# Designing a minibinder against a BolA-like protein

A histidine sits on a helix of the BolA-like protein of flowering plants (Mesangiospermae), beside two leucines and an arginine. Able both to pack and to hydrogen-bond, it marks one side of a site that extends onto nearby strands and loops.

Target: MGVTKEQVKSSLTSKLNPAHLEVIDTSGGCGASFAIEIVSEQFEGKRLLERHRLVNSSLEEEMKEIHALSIKKALTPEQWKQQQESQVSKPAA

Starting binder, 63 residues: SALLRRIVKEVVDNMTDQDVEDYYDYWTRMFAAGIGYEMESNRLMYGFLREKYPRVLARRALQ

Modelled complex:
Amino acid sequence: MGVTKEQVKSSLTSKLNPAHLEVIDTSGGCGASFAIEIVSEQFEGKRLLERHRLVNSSLEEEMKEIHALSIKKALTPEQWKQQQESQVSKPAA
Amino acid sequence: SALLRRIVKEVVDNMTDQDVEDYYDYWTRMFAAGIGYEMESNRLMYGFLREKYPRVLARRALQ
């Protein structure tokens, strides 16, 4: 039995207090592989590698049992707001 | 998995030049010290970086 999505969410929530968190099981529900979208103020001032390392360290125990973890997004709340604004659909012509 | 591979490729495709330098520097130090990062996602990331940014890796290998 693999790591559950709920375990991953719980660890990330407790360690990084995210404003937004989405956890995707990329192994078809087997708990062997996950992708993460996470928004946290704790990413402020950090480059992508350091943000990924924070996520990895928050999941240190889960990492022992999973085969893959991909951080799809690791953004500050400001970066997430800017990203959503730039993705607004164009008005109908 | 195919989904994992696609997600990792998208992450690499959206990296800035500085992100690539940071990851290349990190990964080569880990590998050179014999501390392999065994997760499939990290192997996929390094593979994509080698393929997409070969000049960065070649420059670093000369150091």

The binder's second helix lies against this histidine, target His52, and its neighbours, with binder Asp22 forming a salt bridge to target Arg47. The first helix reaches target Thr26 and Lys72, while binder residues 39 to 41 meet the stretch around target His67.

All structures and binding effects here, however plausible, are computed rather than measured. Each candidate is made from and compared with the reference, the best design so far.

## Leucine 4 to phenylalanine, isoleucine 7 to valine

In the first helix, binder Leu4 rests on target Ala68, and binder Ile7 on target Ala35 and Lys72. Bearing both mutations, the binder is predicted to bind about as strongly, and the reference stands. Phe4 adds target Thr26, Leu69 and Ser70, but Val7 loses target Ala35, and binder Leu3 and Met39 lose target Thr26 and Leu69, respectively. Gains and losses may cancel.

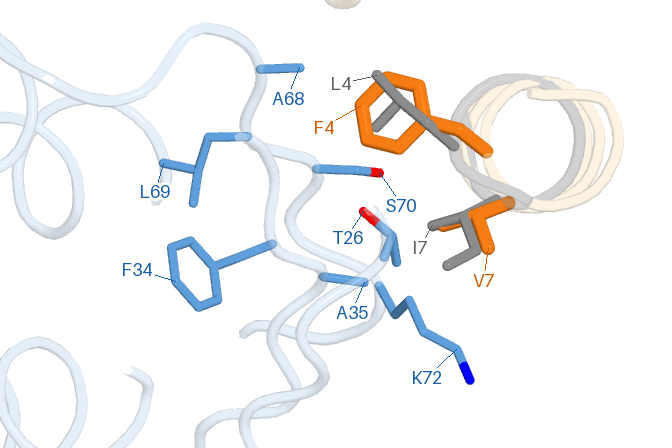
Leucine 4 to phenylalanine and isoleucine 7 to valine (old side chains gray, new orange), near target Thr26, Ala68 and Lys72 (blue). Dashes in these pictures mark polar contacts in a single prediction; the description keeps to bonds found in a majority of the models.

## Leucine 3 to glycine, isoleucine 7 to methionine

Binder Leu3 touches target Thr26, one helical turn from Ile7 and its target partners Ala35 and Lys72. The computed verdict is strongly detrimental. No reliable complex emerges. Glycine may loosen the helix, but its effect cannot be separated from methionine's.

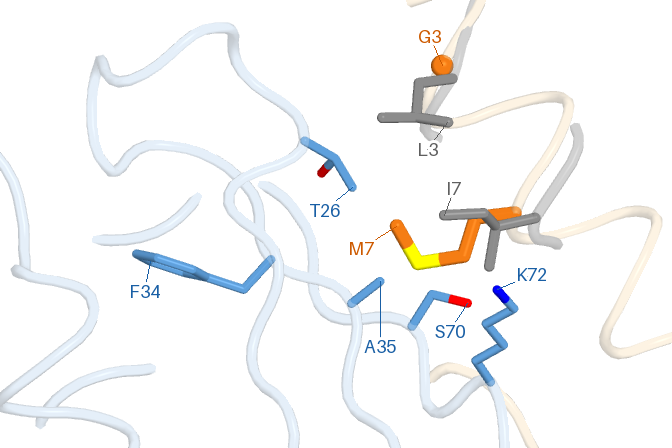
Leucine 3 to glycine and isoleucine 7 to methionine, overlaid on the reference pose near target Thr26 and Lys72.

## Isoleucine 7 to tyrosine, glutamate 10 to leucine

Binder Ile7 lies against target Lys72, which binder Glu10 only grazes. In this binder, the mutations sharply reduce predicted binding. The placement becomes uncertain; perhaps tyrosine is too bulky, or removing a negative charge near the lysine costs attraction.

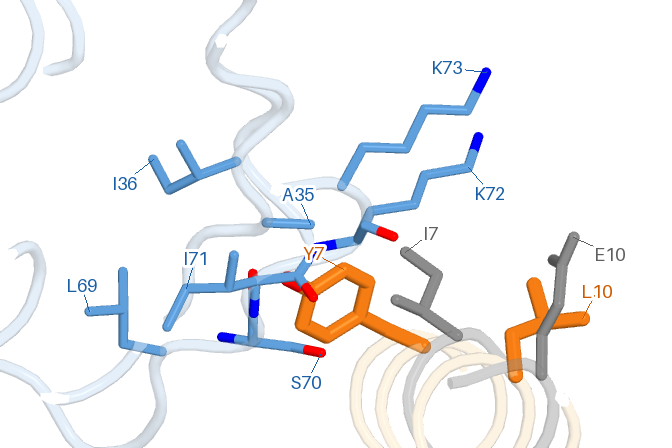
Isoleucine 7 to tyrosine and glutamate 10 to leucine, overlaid on the reference pose near target Ala35 and Lys72.

## Serine 1 to glutamate, leucine 3 to phenylalanine

Binder Ser1 hydrogen-bonds to the backbone of target Thr26, the loop residue that binder Leu3 touches. The predicted consequence for complex formation is a large loss. Without a dependable pose, contacts cannot explain it.

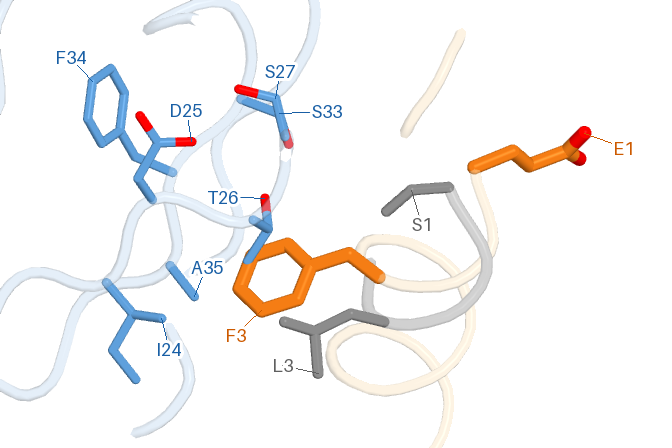
Serine 1 to glutamate and leucine 3 to phenylalanine, overlaid on the reference pose near target Asp25 and Thr26.

## Glutamate 10 to phenylalanine, tyrosine 26 to phenylalanine

Binder Glu10 skims target Lys72, while Tyr26, in the second helix, lies against target Leu49 and Arg53. With both phenylalanines, the binder is expected to bind far less strongly. It finds no settled position. The missing hydroxyl or the lost charge could be responsible.

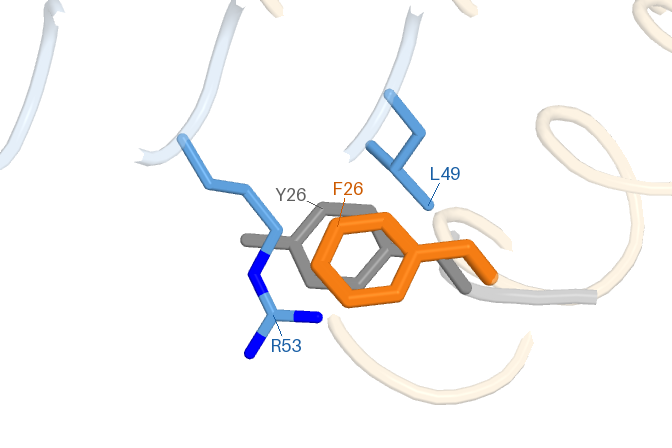
Tyrosine 26 to phenylalanine, overlaid on the reference pose near target Leu49 and Arg53.

## Methionine 15 to glutamine, tyrosine 26 to histidine

Met15, in a binder loop, covers target Leu48, and binder Tyr26 meets target Leu49 and Arg53. The prediction for this candidate is severely detrimental. Its docking is unresolved, possibly because both replacements offer the leucines less nonpolar surface.

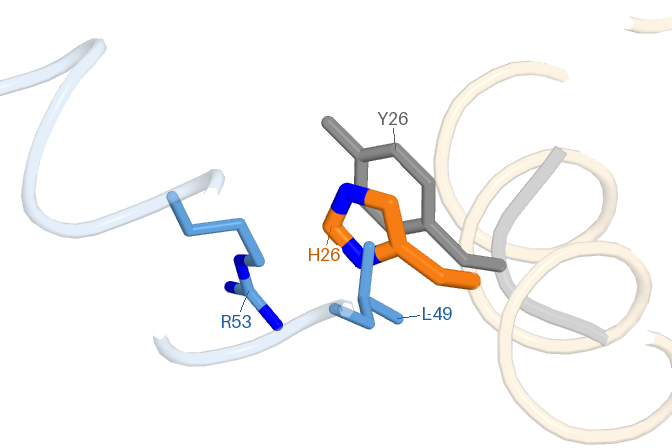
Tyrosine 26 to histidine, overlaid on the reference pose near target Leu49 and Arg53.

## Glutamine 18 to arginine, aspartate 19 to asparagine

In the second helix, binder Gln18 touches target Arg47, and binder Asp19 touches target Leu48. These mutations greatly reduce modelled binding. No trustworthy pose remains. Both make the binder more positive, which may repel target Arg47.

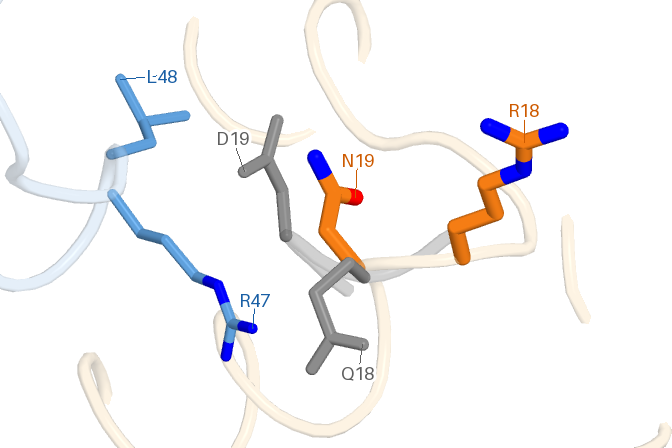
Glutamine 18 to arginine and aspartate 19 to asparagine, overlaid on the reference pose near target Arg47 and Leu48.

## Serine 41 to asparagine, tyrosine 53 to arginine

In the third helix, binder Ser41 touches target Ala68 and hydrogen-bonds to the backbone of target Leu69; binder Tyr53 makes no lasting contact. The computed consequence is a large gain, and this candidate becomes the reference.

Asn41 keeps both interactions and also packs against target Leu69, while binder Ile7 and Met39 release target Ala35 and Leu69, respectively. The longer amide may fit this strand better. Binder Arg53 has no stable target partner, but could contribute through charge or folding, so neither mutation earns sole credit.

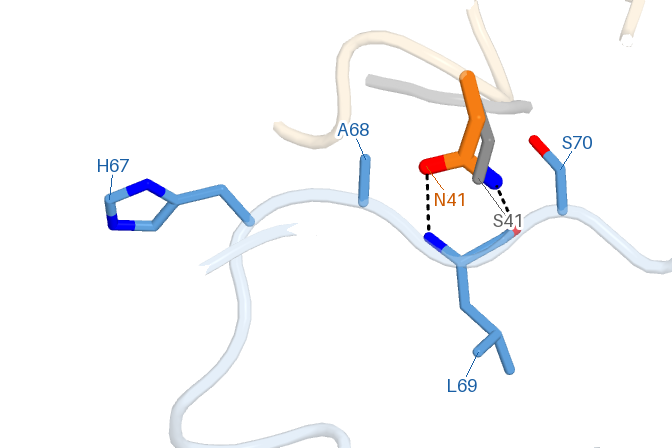
Serine 41 to asparagine, beside target Ala68 and Leu69.

## Aspartate 19 to leucine, tyrosine 23 to glutamine

Binder Asp19 touches target Leu48. Binder Tyr23 nestles against target Leu48, Leu49 and His52, hydrogen-bonding to the histidine. Bearing these mutations, the binder is predicted to bind much more weakly. It cannot be placed reliably, plausibly because glutamine cannot replace the ring's broad packing surface.

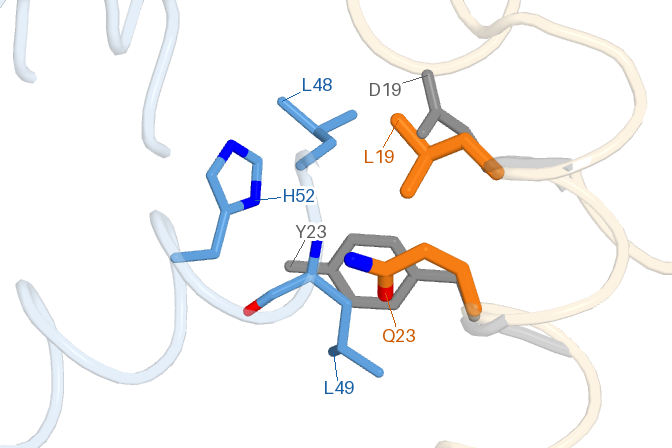
Aspartate 19 to leucine and tyrosine 23 to glutamine, overlaid on the reference pose near target Leu48, Leu49 and His52.

## Methionine 39 to serine, asparagine 41 to serine

From its loop, binder Met39 reaches target Met63, Ile66, His67 and Ala68, while binder Asn41 holds target Ala68 and Leu69. The modelled verdict is strongly detrimental. Ser39 has no persistent contact and Ser41 merely brushes target Leu69 and Ser70, although binder Ile7 regains target Ala35. Since Ser41 hydrogen-bonds in the starting design, shortening residue 39 may unsettle the whole segment.

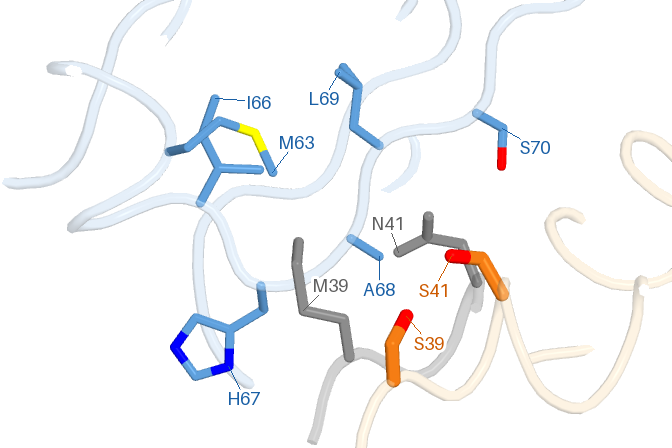
Methionine 39 to serine and asparagine 41 to serine, near target Met63, His67 and Leu69.

## Serine 1 to tyrosine, tyrosine 26 to aspartate

Binder Ser1 now only grazes target Thr26; binder Tyr26 still meets target Leu49 and Arg53. In this binder, the pair greatly reduces predicted binding. Tyr1 makes no lasting contact, while Asp26 touches target Leu49 and forms a salt bridge with target Arg53. That ion pair may not repay the loss of an aromatic ring.

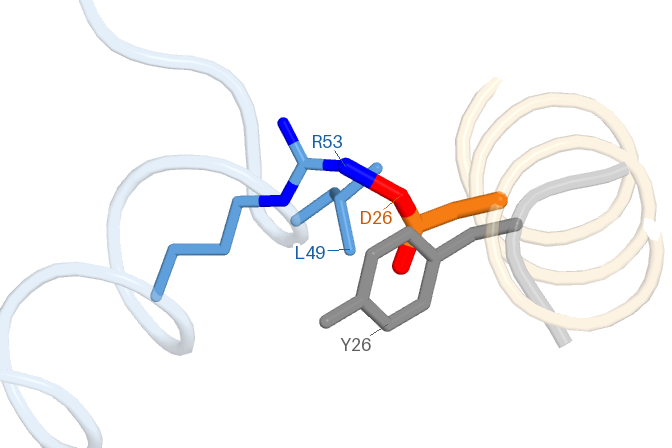
Tyrosine 26 to aspartate, beside target Leu49 and Arg53.

## Tyrosine 23 to leucine, tyrosine 26 to valine

Together these binder tyrosines cover target Leu48, Leu49, His52 and Arg53. The expected consequence for complex formation is a heavy loss. No convincing arrangement emerges, suggesting that hydrophobicity is insufficient without the rings' reach or the hydrogen bond to target His52.

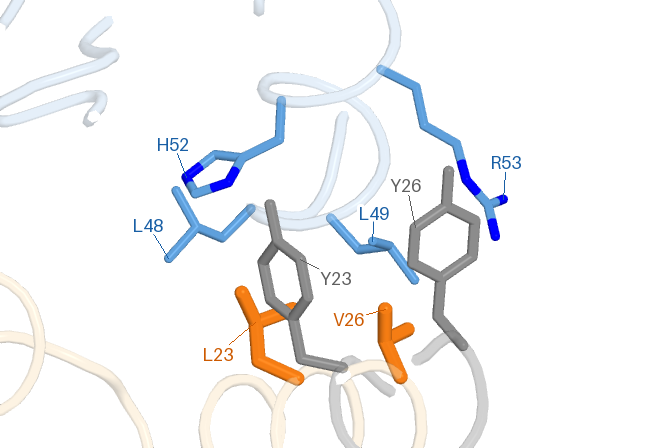
Tyrosine 23 to leucine and tyrosine 26 to valine, near target Leu48, Leu49, His52 and Arg53.

## Leucine 3 to tyrosine, isoleucine 7 to glutamine

Binder Leu3 and Ile7 touch target Thr26 and Lys72, respectively. Carrying both mutations, the binder has roughly unchanged predicted affinity, and the reference stays. Tyr3 keeps target Thr26, while Gln7 only skims target Ser70 and Lys72, so close packing at position 7 seems dispensable.

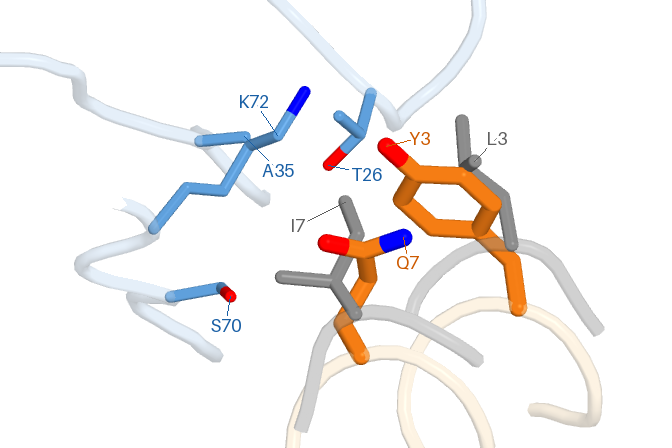
Leucine 3 to tyrosine and isoleucine 7 to glutamine, near target Thr26, Ser70 and Lys72.

## Leucine 3 to proline, methionine 39 to phenylalanine

Binder Leu3 meets target Thr26, and binder Met39 spans target Met63 and Ile66 through Ala68. The computed verdict is essentially neutral, leaving the reference in place. Pro3 loses steady contact, and Phe39 retains only target His67. A ring against that histidine may compensate for methionine's wider contacts, as serine apparently cannot.

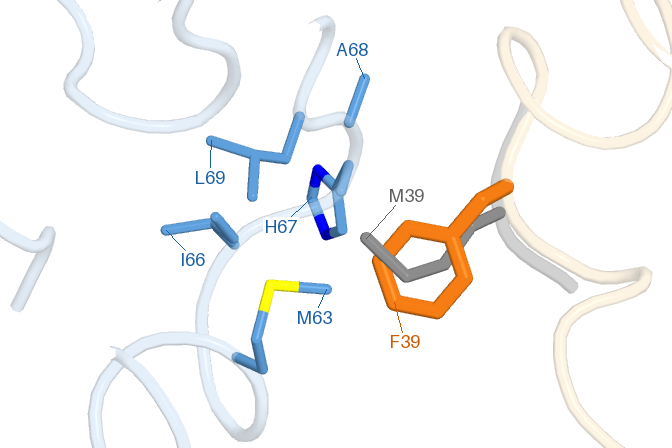
Methionine 39 to phenylalanine, near target Met63, Ile66 and His67.

## Tryptophan 27 to leucine, glutamate 38 to histidine

Neither binder Trp27, in the second helix, nor binder Glu38, in a loop, touches the target consistently. Here the mutations boost predicted binding, and the candidate becomes the reference. Leu27 likewise lacks a steady contact, and His38 just brushes target Ile66 and His67. Such light contacts do not explain the gain.

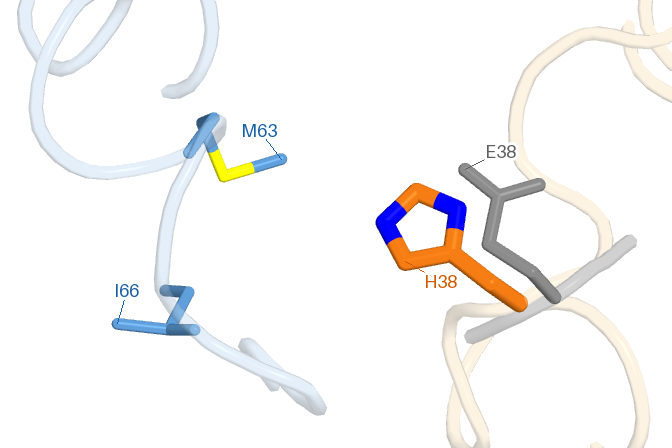
Glutamate 38 to histidine, near target Met63 and Ile66.

## Tyrosine 23 to leucine, asparagine 41 to proline

Besides packing, binder Tyr23 hydrogen-bonds to target His52, and binder Asn41 to the backbone of target Leu69. The predicted consequence is a large loss. The complex is poorly defined, perhaps because neither new side chain can hydrogen-bond and proline also lacks a backbone NH.

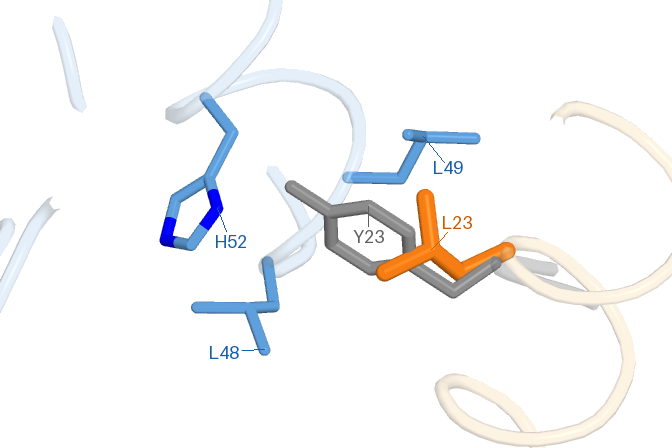
Tyrosine 23 to leucine, overlaid on the reference pose near target Leu48, Leu49 and His52.

## What this target wants from a binder

The best design carries tryptophan 27 to leucine, glutamate 38 to histidine, serine 41 to asparagine and tyrosine 53 to arginine. It is predicted to bind far better than the start, with a confidently modelled interface.

Final binder: SALLRRIVKEVVDNMTDQDVEDYYDYLTRMFAAGIGYHMENNRLMYGFLREKRPRVLARRALQ

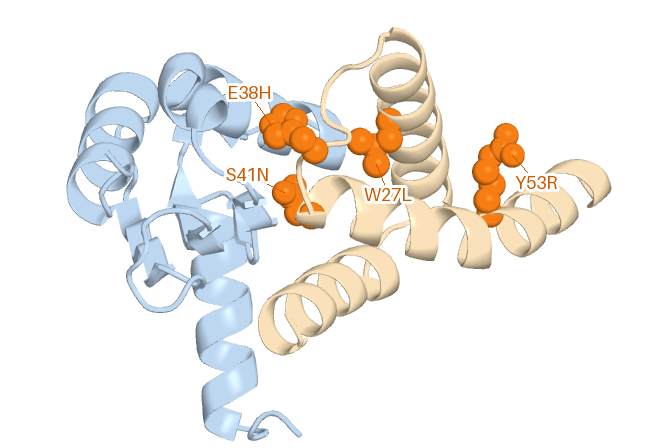
The final complex, with the target pale blue, the binder pale orange and the mutated side chains as orange spheres.

Because all mutations come in pairs, preferences at single positions are inferences. Against the target's His52 helix, the predictions favor tyrosines at binder positions 23 and 26. Around them, binder Met15 covers target Leu48, and binder Asp22, never varied, pairs with target Arg47.

Along target His67 to Leu69, they favor a large nonpolar residue at binder position 39 and asparagine at 41, flanking the backbone hydrogen bond from binder Glu40 to target His67. Binder Arg53 accompanies Asn41, and binder Leu27 and His38 are favored together, for unclear reasons.

Binder positions 3 and 7 accept some replacements, though several pairs in the first helix fare badly. The predictions chiefly discourage replacing either interface tyrosine, shrinking positions 39 and 41 together, and making the binder more positive opposite target Arg47.